Designing a minibinder against a putative transcription regulator

The target is the putative transcription regulator protein of an MDR efflux pump cluster from Caballeronia sordidicola.

Target sequence: MTVASPAYIERQGEPANLDDLRQHVAVQYFSNRTGRVKDMNFVVDRISTTVKMQGTLAVNDAETYVMCGVQGAGIIQAPQFMLLPHLRSGTLVEVLPQWKTRPIP

Starting binder: SKNEEEYEIEAEKDGVKITHRAEKEEDIPYLVIIALKTIKNMPISKKMLRQLKRLLRILEKVKDKDERTIKAIKLLNESIKKAESQ

Here is the predicted structure of the unmutated complex.
Amino acid sequence: MTVASPAYIERQGEPANLDDLRQHVAVQYFSNRTGRVKDMNFVVDRISTTVKMQGTLAVNDAETYVMCGVQGAGIIQAPQFMLLPHLRSGTLVEVLPQWKTRPIP
Amino acid sequence: SKNEEEYEIEAEKDGVKITHRAEKEEDIPYLVIIALKTIKNMPISKKMLRQLKRLLRILEKVKDKDERTIKAIKLLNESIKKAESQ
């Protein structure tokens, strides 16, 4: 699920498509398992799309990653279950809903 | 597939890279339509041009082309022509 805070959206606008992501920043999530920053990932009609975005903040803790998104530091991608409290409170809102993310087992 | 890599179209501009990928030959028309609409404002690199030409050759050999395949071939030809005229 791709989300951003209302404050981020007010400041940077809401991306309408994947090309708009060139004008946005992501909070970077660094995976200890791969040793790499995780790119944005989308799946539509069995087409897998990855977007390597710009971003100045990188974290390796999932809780910190979500809270950086809540604070408006950038766009984030996380499983819906991690985002539910923030979606319910409105501190995070879905962006690019037409571009689905890969299901998490 | 004939190689280990999936079918893909990649574009990059201003440090941002967008890569669209399909696992099956039957999905190439969807790949082309989605990718070329998404990245239409990005430059066509030498690498991307090779990718587009490969996909065009594959689609041209398809028997009994459906509407989506015909549209994908048209988009590929337009993009290749634009890239080669510059």

Nothing here rests on measurement; every structure and effect is predicted.

1. The binder edits p.Asp14Ile and p.Leu31Tyr are predicted to be strongly unfavorable. In the incumbent, the starting binder, loop residue Asp14 forms a salt bridge with target Arg22 and hydrogen-bonds to Gln54 through backbone, while Leu31, in the first helix, rests against target Ile47. The variant has no reliable placement, and neither edit can be singled out.

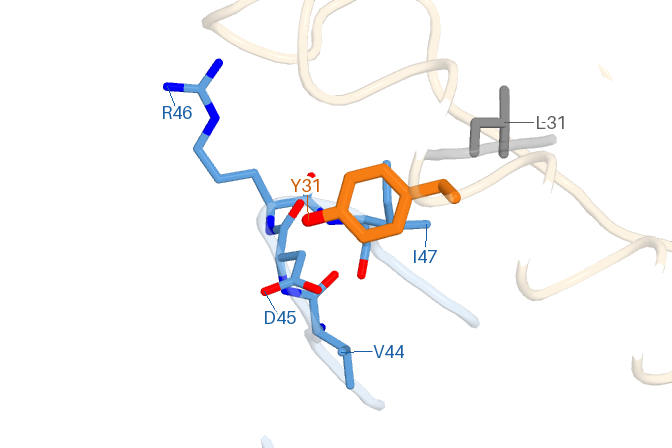
The p.Leu31Tyr variant overlaid on the incumbent's pose near target Val44 to Ile47, with the old side chain gray, the new one orange and target residues blue. Only one of the repeated predictions is pictured each time, with dashes for its possible hydrogen bonds; some don't hold up in repeat predictions, and the text doesn't count them.

2. Next to the incumbent, the p.Ile18Asn variant is predicted to bind far worse. Ile18, on the binder's second strand, lies against target Val51. Asparagine leaves the binding position uncertain, probably because a polar amide suits this hydrophobic spot poorly.

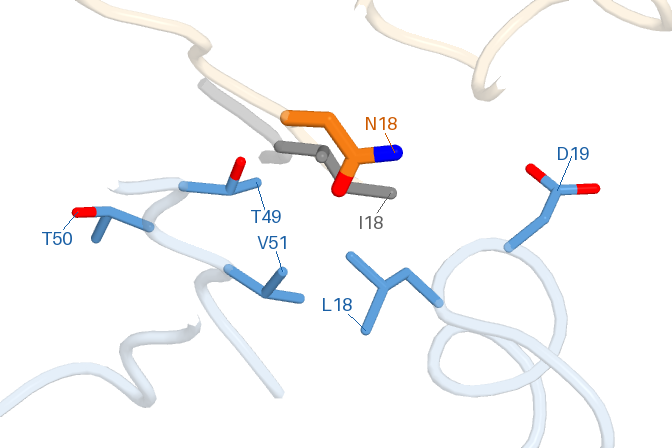
The p.Ile18Asn site with target Leu18, Asp19 and Thr49 to Val51.

3. Together, p.Asp14Tyr and p.His20Tyr are predicted to hurt binding severely. The first removes the charge facing target Arg22; the second enlarges a second-strand ring that touches target Ile47 and Thr49. Crowding is possible, but no dependable complex emerges to show it.

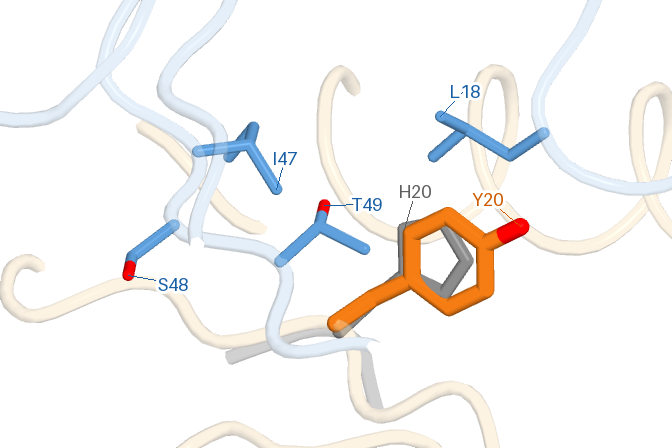
The p.His20Tyr site with target Leu18 and Ile47 to Thr49.

4. For p.Arg21Gln with p.Leu31Met, the prediction is unfavorable. Binder Arg21 pairs backbone to backbone with target Ser48, which glutamine could also do, and methionine keeps the side chain facing target Ile47 nonpolar. The design nevertheless docks uncertainly, and the contacts do not explain why.

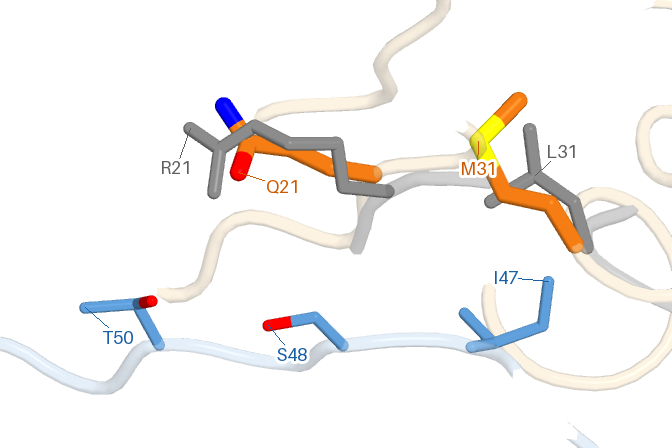
The p.Arg21Gln and p.Leu31Met sites with target Ile47, Ser48 and Thr50.

5. Compared with the incumbent, the variant carrying p.Tyr30Gln and p.Ser79Gly is predicted to bind far better. In the binder's first helix, Tyr30 leans on target Ile47; Gln30 keeps that contact and also touches and hydrogen-bonds to target Asp45. Position 79, in the third helix, has no lasting target contact either way. An amide plausibly suits the boundary between acidic and nonpolar surface, although neither edit is tested alone. This design becomes the incumbent.

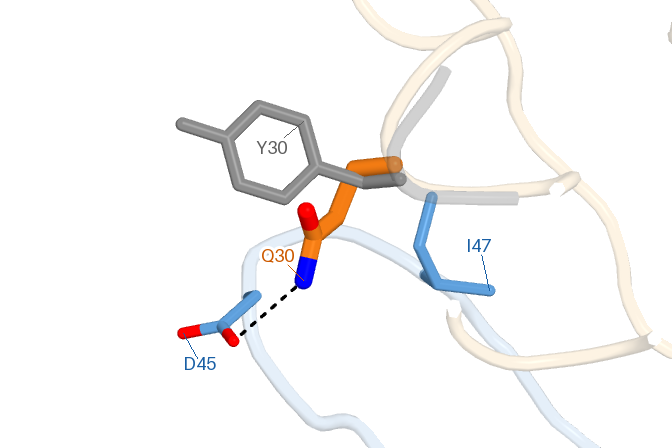
The p.Tyr30Gln site with target Asp45 and Ile47.

6. The combination of p.Asp14Glu and p.Ile18Leu is expected to hurt binding. Glu14 retains the hydrogen bond to target Gln54 but not the salt bridge. The binder's new leucine touches target Leu18 and Val51, as isoleucine does in the incumbent, yet binder Ile34 and Thr38 lose contact with target Trp99. Altered branching may change how the binder sits.

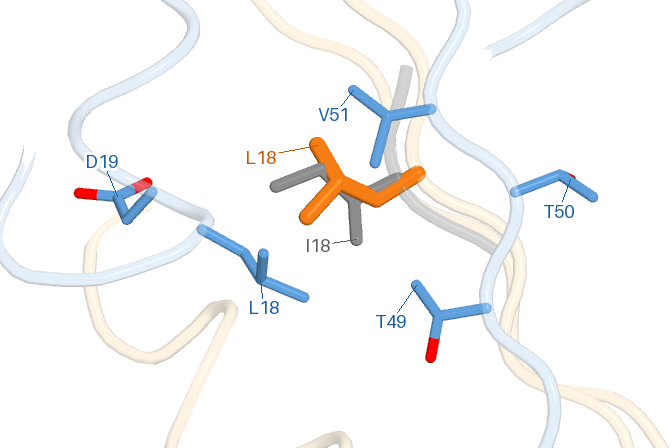
The p.Ile18Leu site with target Leu18, Asp19 and Thr49 to Val51.

7. The edits p.Gly15Phe and p.Arg21Leu are computed to be highly unfavorable. Gly15, in a binder loop, grazes target Lys52 and Gln54, while Arg21 now hydrogen-bonds to target Thr50 besides pairing with Ser48. The variant finds no convincing position. Phenylalanine may strain the loop, and leucine's side chain cannot hydrogen-bond; either could matter.

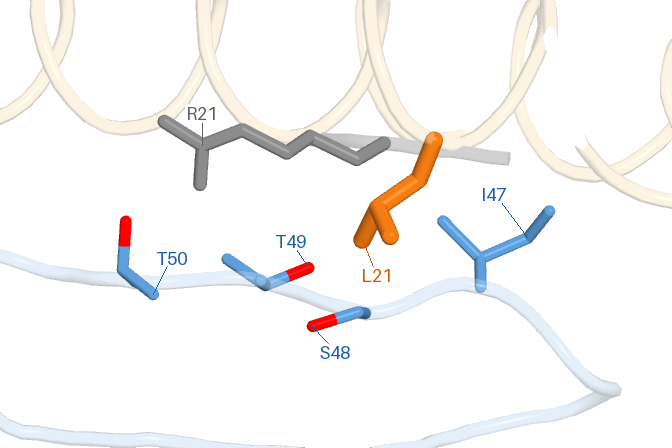
The p.Arg21Leu variant overlaid on the incumbent's pose, with target Ile47 to Thr50.

8. Beside the incumbent, the variant with p.Asp14Lys and p.Thr19Leu is expected to bind much more weakly. Lys14 loses the salt bridge and only brushes target Gln54. Second-strand Leu19 preserves threonine's backbone pairing with target Thr50, but binder Arg21 loses its bond to Thr50, and binder Thr38 leaves Trp99. Charge reversal near target Arg22 may contribute.

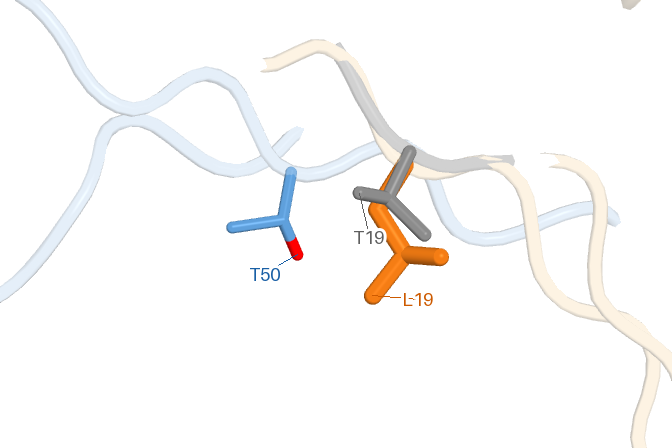
The p.Thr19Leu site with target Thr50.

9. The p.Asp14Glu edit alone is predicted to be about neutral for binding. The longer acid keeps the salt bridge to target Arg22 but drops the bond to Gln54. Binder His20 also loses a hydrogen bond to target Thr49, and binder Glu26 its salt bridge to Arg46. This tolerance points to p.Ile18Leu, alone or in combination, as the liability in design 6. The incumbent stays.

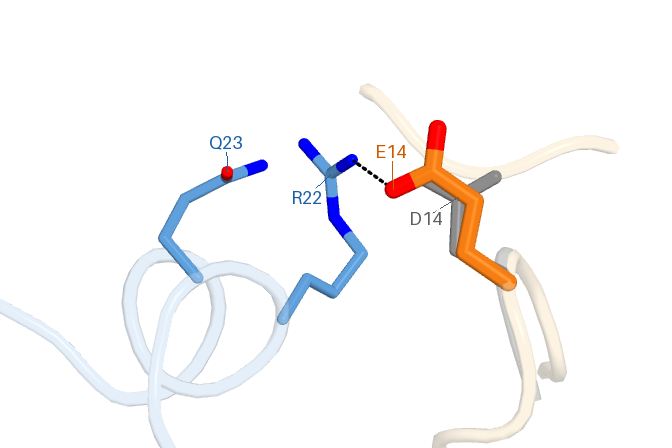
The p.Asp14Glu site with target Arg22 and Gln23.

10. For p.Lys13Arg with p.Glu26Asp, the predicted effect is negligible. On the binder's first strand, arginine, like lysine, lies against target Arg22 despite their shared charge. In the first helix, the shorter Asp26 gives up the salt bridge to target Arg46, which again seems dispensable. Neither edit is kept.

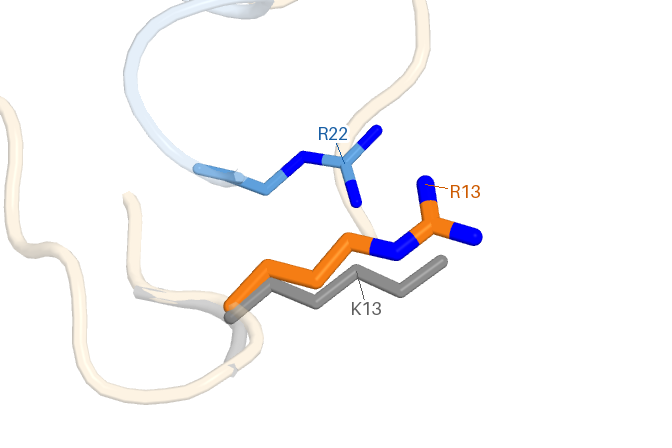
The p.Lys13Arg site with target Arg22.

11. Relative to the incumbent, the variant with p.Lys17Glu and p.Asp27Glu is predicted to bind worse. Second-strand residue 17 still pairs with the backbone of target Lys52, gaining no salt bridge. In the first helix, Glu27 touches target Arg46 but lacks aspartate's salt bridge. Binder Glu26 loses its bridge too, and binder Asp14 its bond to Gln54. Leaving Arg46 without either partner may be costly, though the edits are not separated.

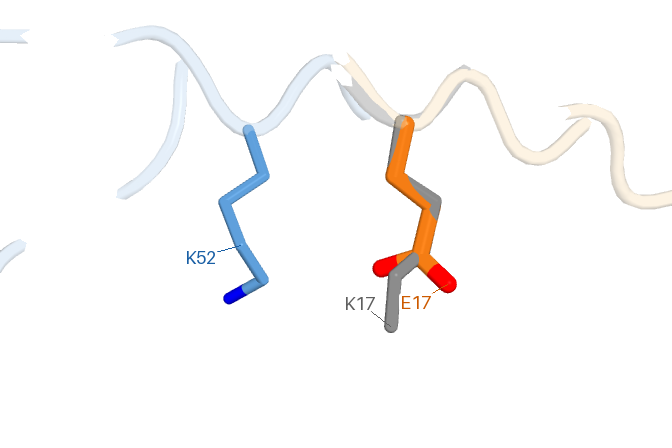
The p.Lys17Glu site with target Lys52.

12. The p.Thr38Ser edit is predicted to help binding. Thr38, in the binder's first helix, touches target Leu18 and Trp99; serine touches only Trp99, while binder Met42 regains contact with target Arg22. Removing a methyl group may let the helix end and following loop settle more comfortably. This design becomes the incumbent.

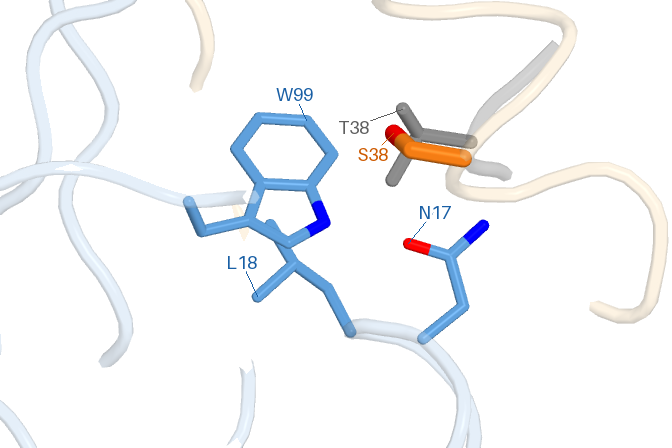
The p.Thr38Ser site with target Asn17, Leu18 and Trp99.

13. For p.Lys17Tyr, the prediction is little or no effect. Tyrosine keeps the backbone pairing with target Lys52 and adds packing against it, while binder Asp14 loses its salt bridge to Arg22. The gain and loss may offset each other. The incumbent stands.

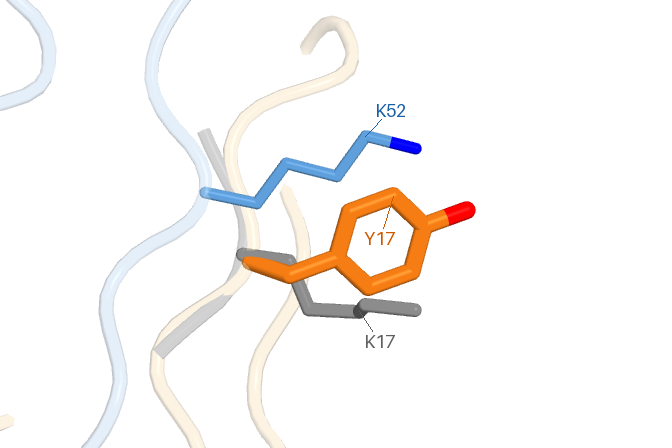
The p.Lys17Tyr site with target Lys52.

14. Next to the incumbent, the p.Asp14Tyr variant is expected to bind worse. Tyrosine rests against target Arg22 in place of the salt bridge. Since glutamate is tolerated here, an acid appears to suit this basic surface better than a bulky ring, even though design 13 manages without the bridge itself.

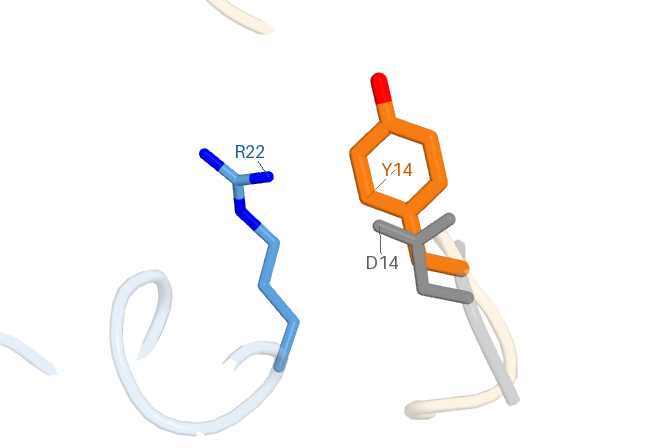
The p.Asp14Tyr site with target Arg22.

15. Together, p.Val16Asn and p.His20Phe are predicted to hurt binding greatly. In the incumbent, second-strand Val16 touches target Arg22, and His20 touches Thr49 and Trp99. The variant docks differently: Asn16 has no stable partner, and Phe20 meets target Val59 and Thr64. Either edit could have unsettled the original arrangement.

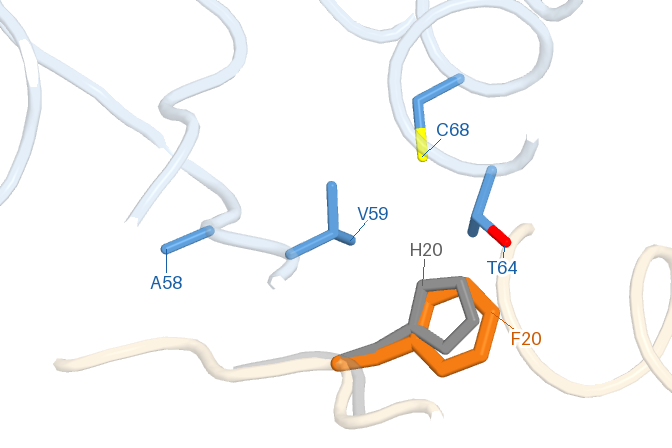
The p.His20Phe site, with the incumbent overlaid on the new pose, near target Ala58, Val59, Thr64 and Cys68.

16. The p.Val16Lys edit is predicted to be strongly unfavorable. Lysine loses valine's contact with target Arg22, and the binder shifts, parting its Lys13 from Arg22, Ile18 from Leu18 and His20 from Trp99. Charge repulsion may contribute, but asparagine also loses this contact, suggesting a need for a compact nonpolar side chain.

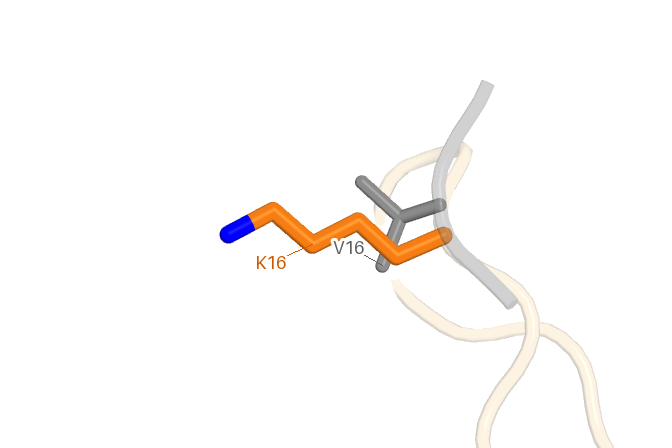
The p.Val16Lys site, with the incumbent overlaid on the new pose and no target residue near enough to draw.

The best is design 12, carrying p.Tyr30Gln, p.Thr38Ser and p.Ser79Gly. Its interface is modelled with confidence, and it is predicted to bind far better than the starting binder.

Final binder: SKNEEEYEIEAEKDGVKITHRAEKEEDIPQLVIIALKSIKNMPISKKMLRQLKRLLRILEKVKDKDERTIKAIKLLNEGIKKAESQ

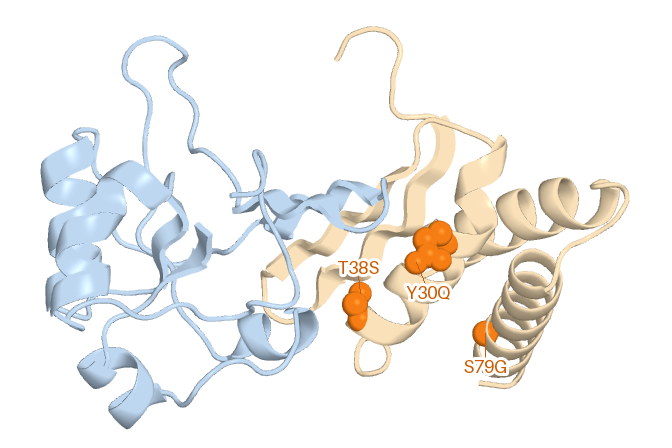
The final complex, with the target pale blue, the binder pale orange and side chains differing from the start as orange spheres.

The predictions favor a binder strand whose residues 17, 19 and 21 pair through backbone with target Lys52, Thr50 and Ser48. Between them, binder Ile18 meets target Leu18 and Val51, and His20 meets Thr49 and Trp99. Near target Arg22, they favor nonpolar valine at binder position 16 and an acid at 14.

Along the binder's first helix, the favored design places Asp27 against target Arg46, Gln30 against Asp45, Leu31 and Ile34 against Ile47, and a small serine at 38 beside Trp99. In the following loop, binder Asn41 hydrogen-bonds to target Asp19, and Met42 touches Asp19 and Arg22.

Binder positions 13, 17 and 26 allow some variation. The predictions argue against lysine at 16, asparagine at 18 and tyrosine at 14, and less firmly, since only paired edits test them, against larger aromatic rings at 20 or replacing Arg21 and Leu31.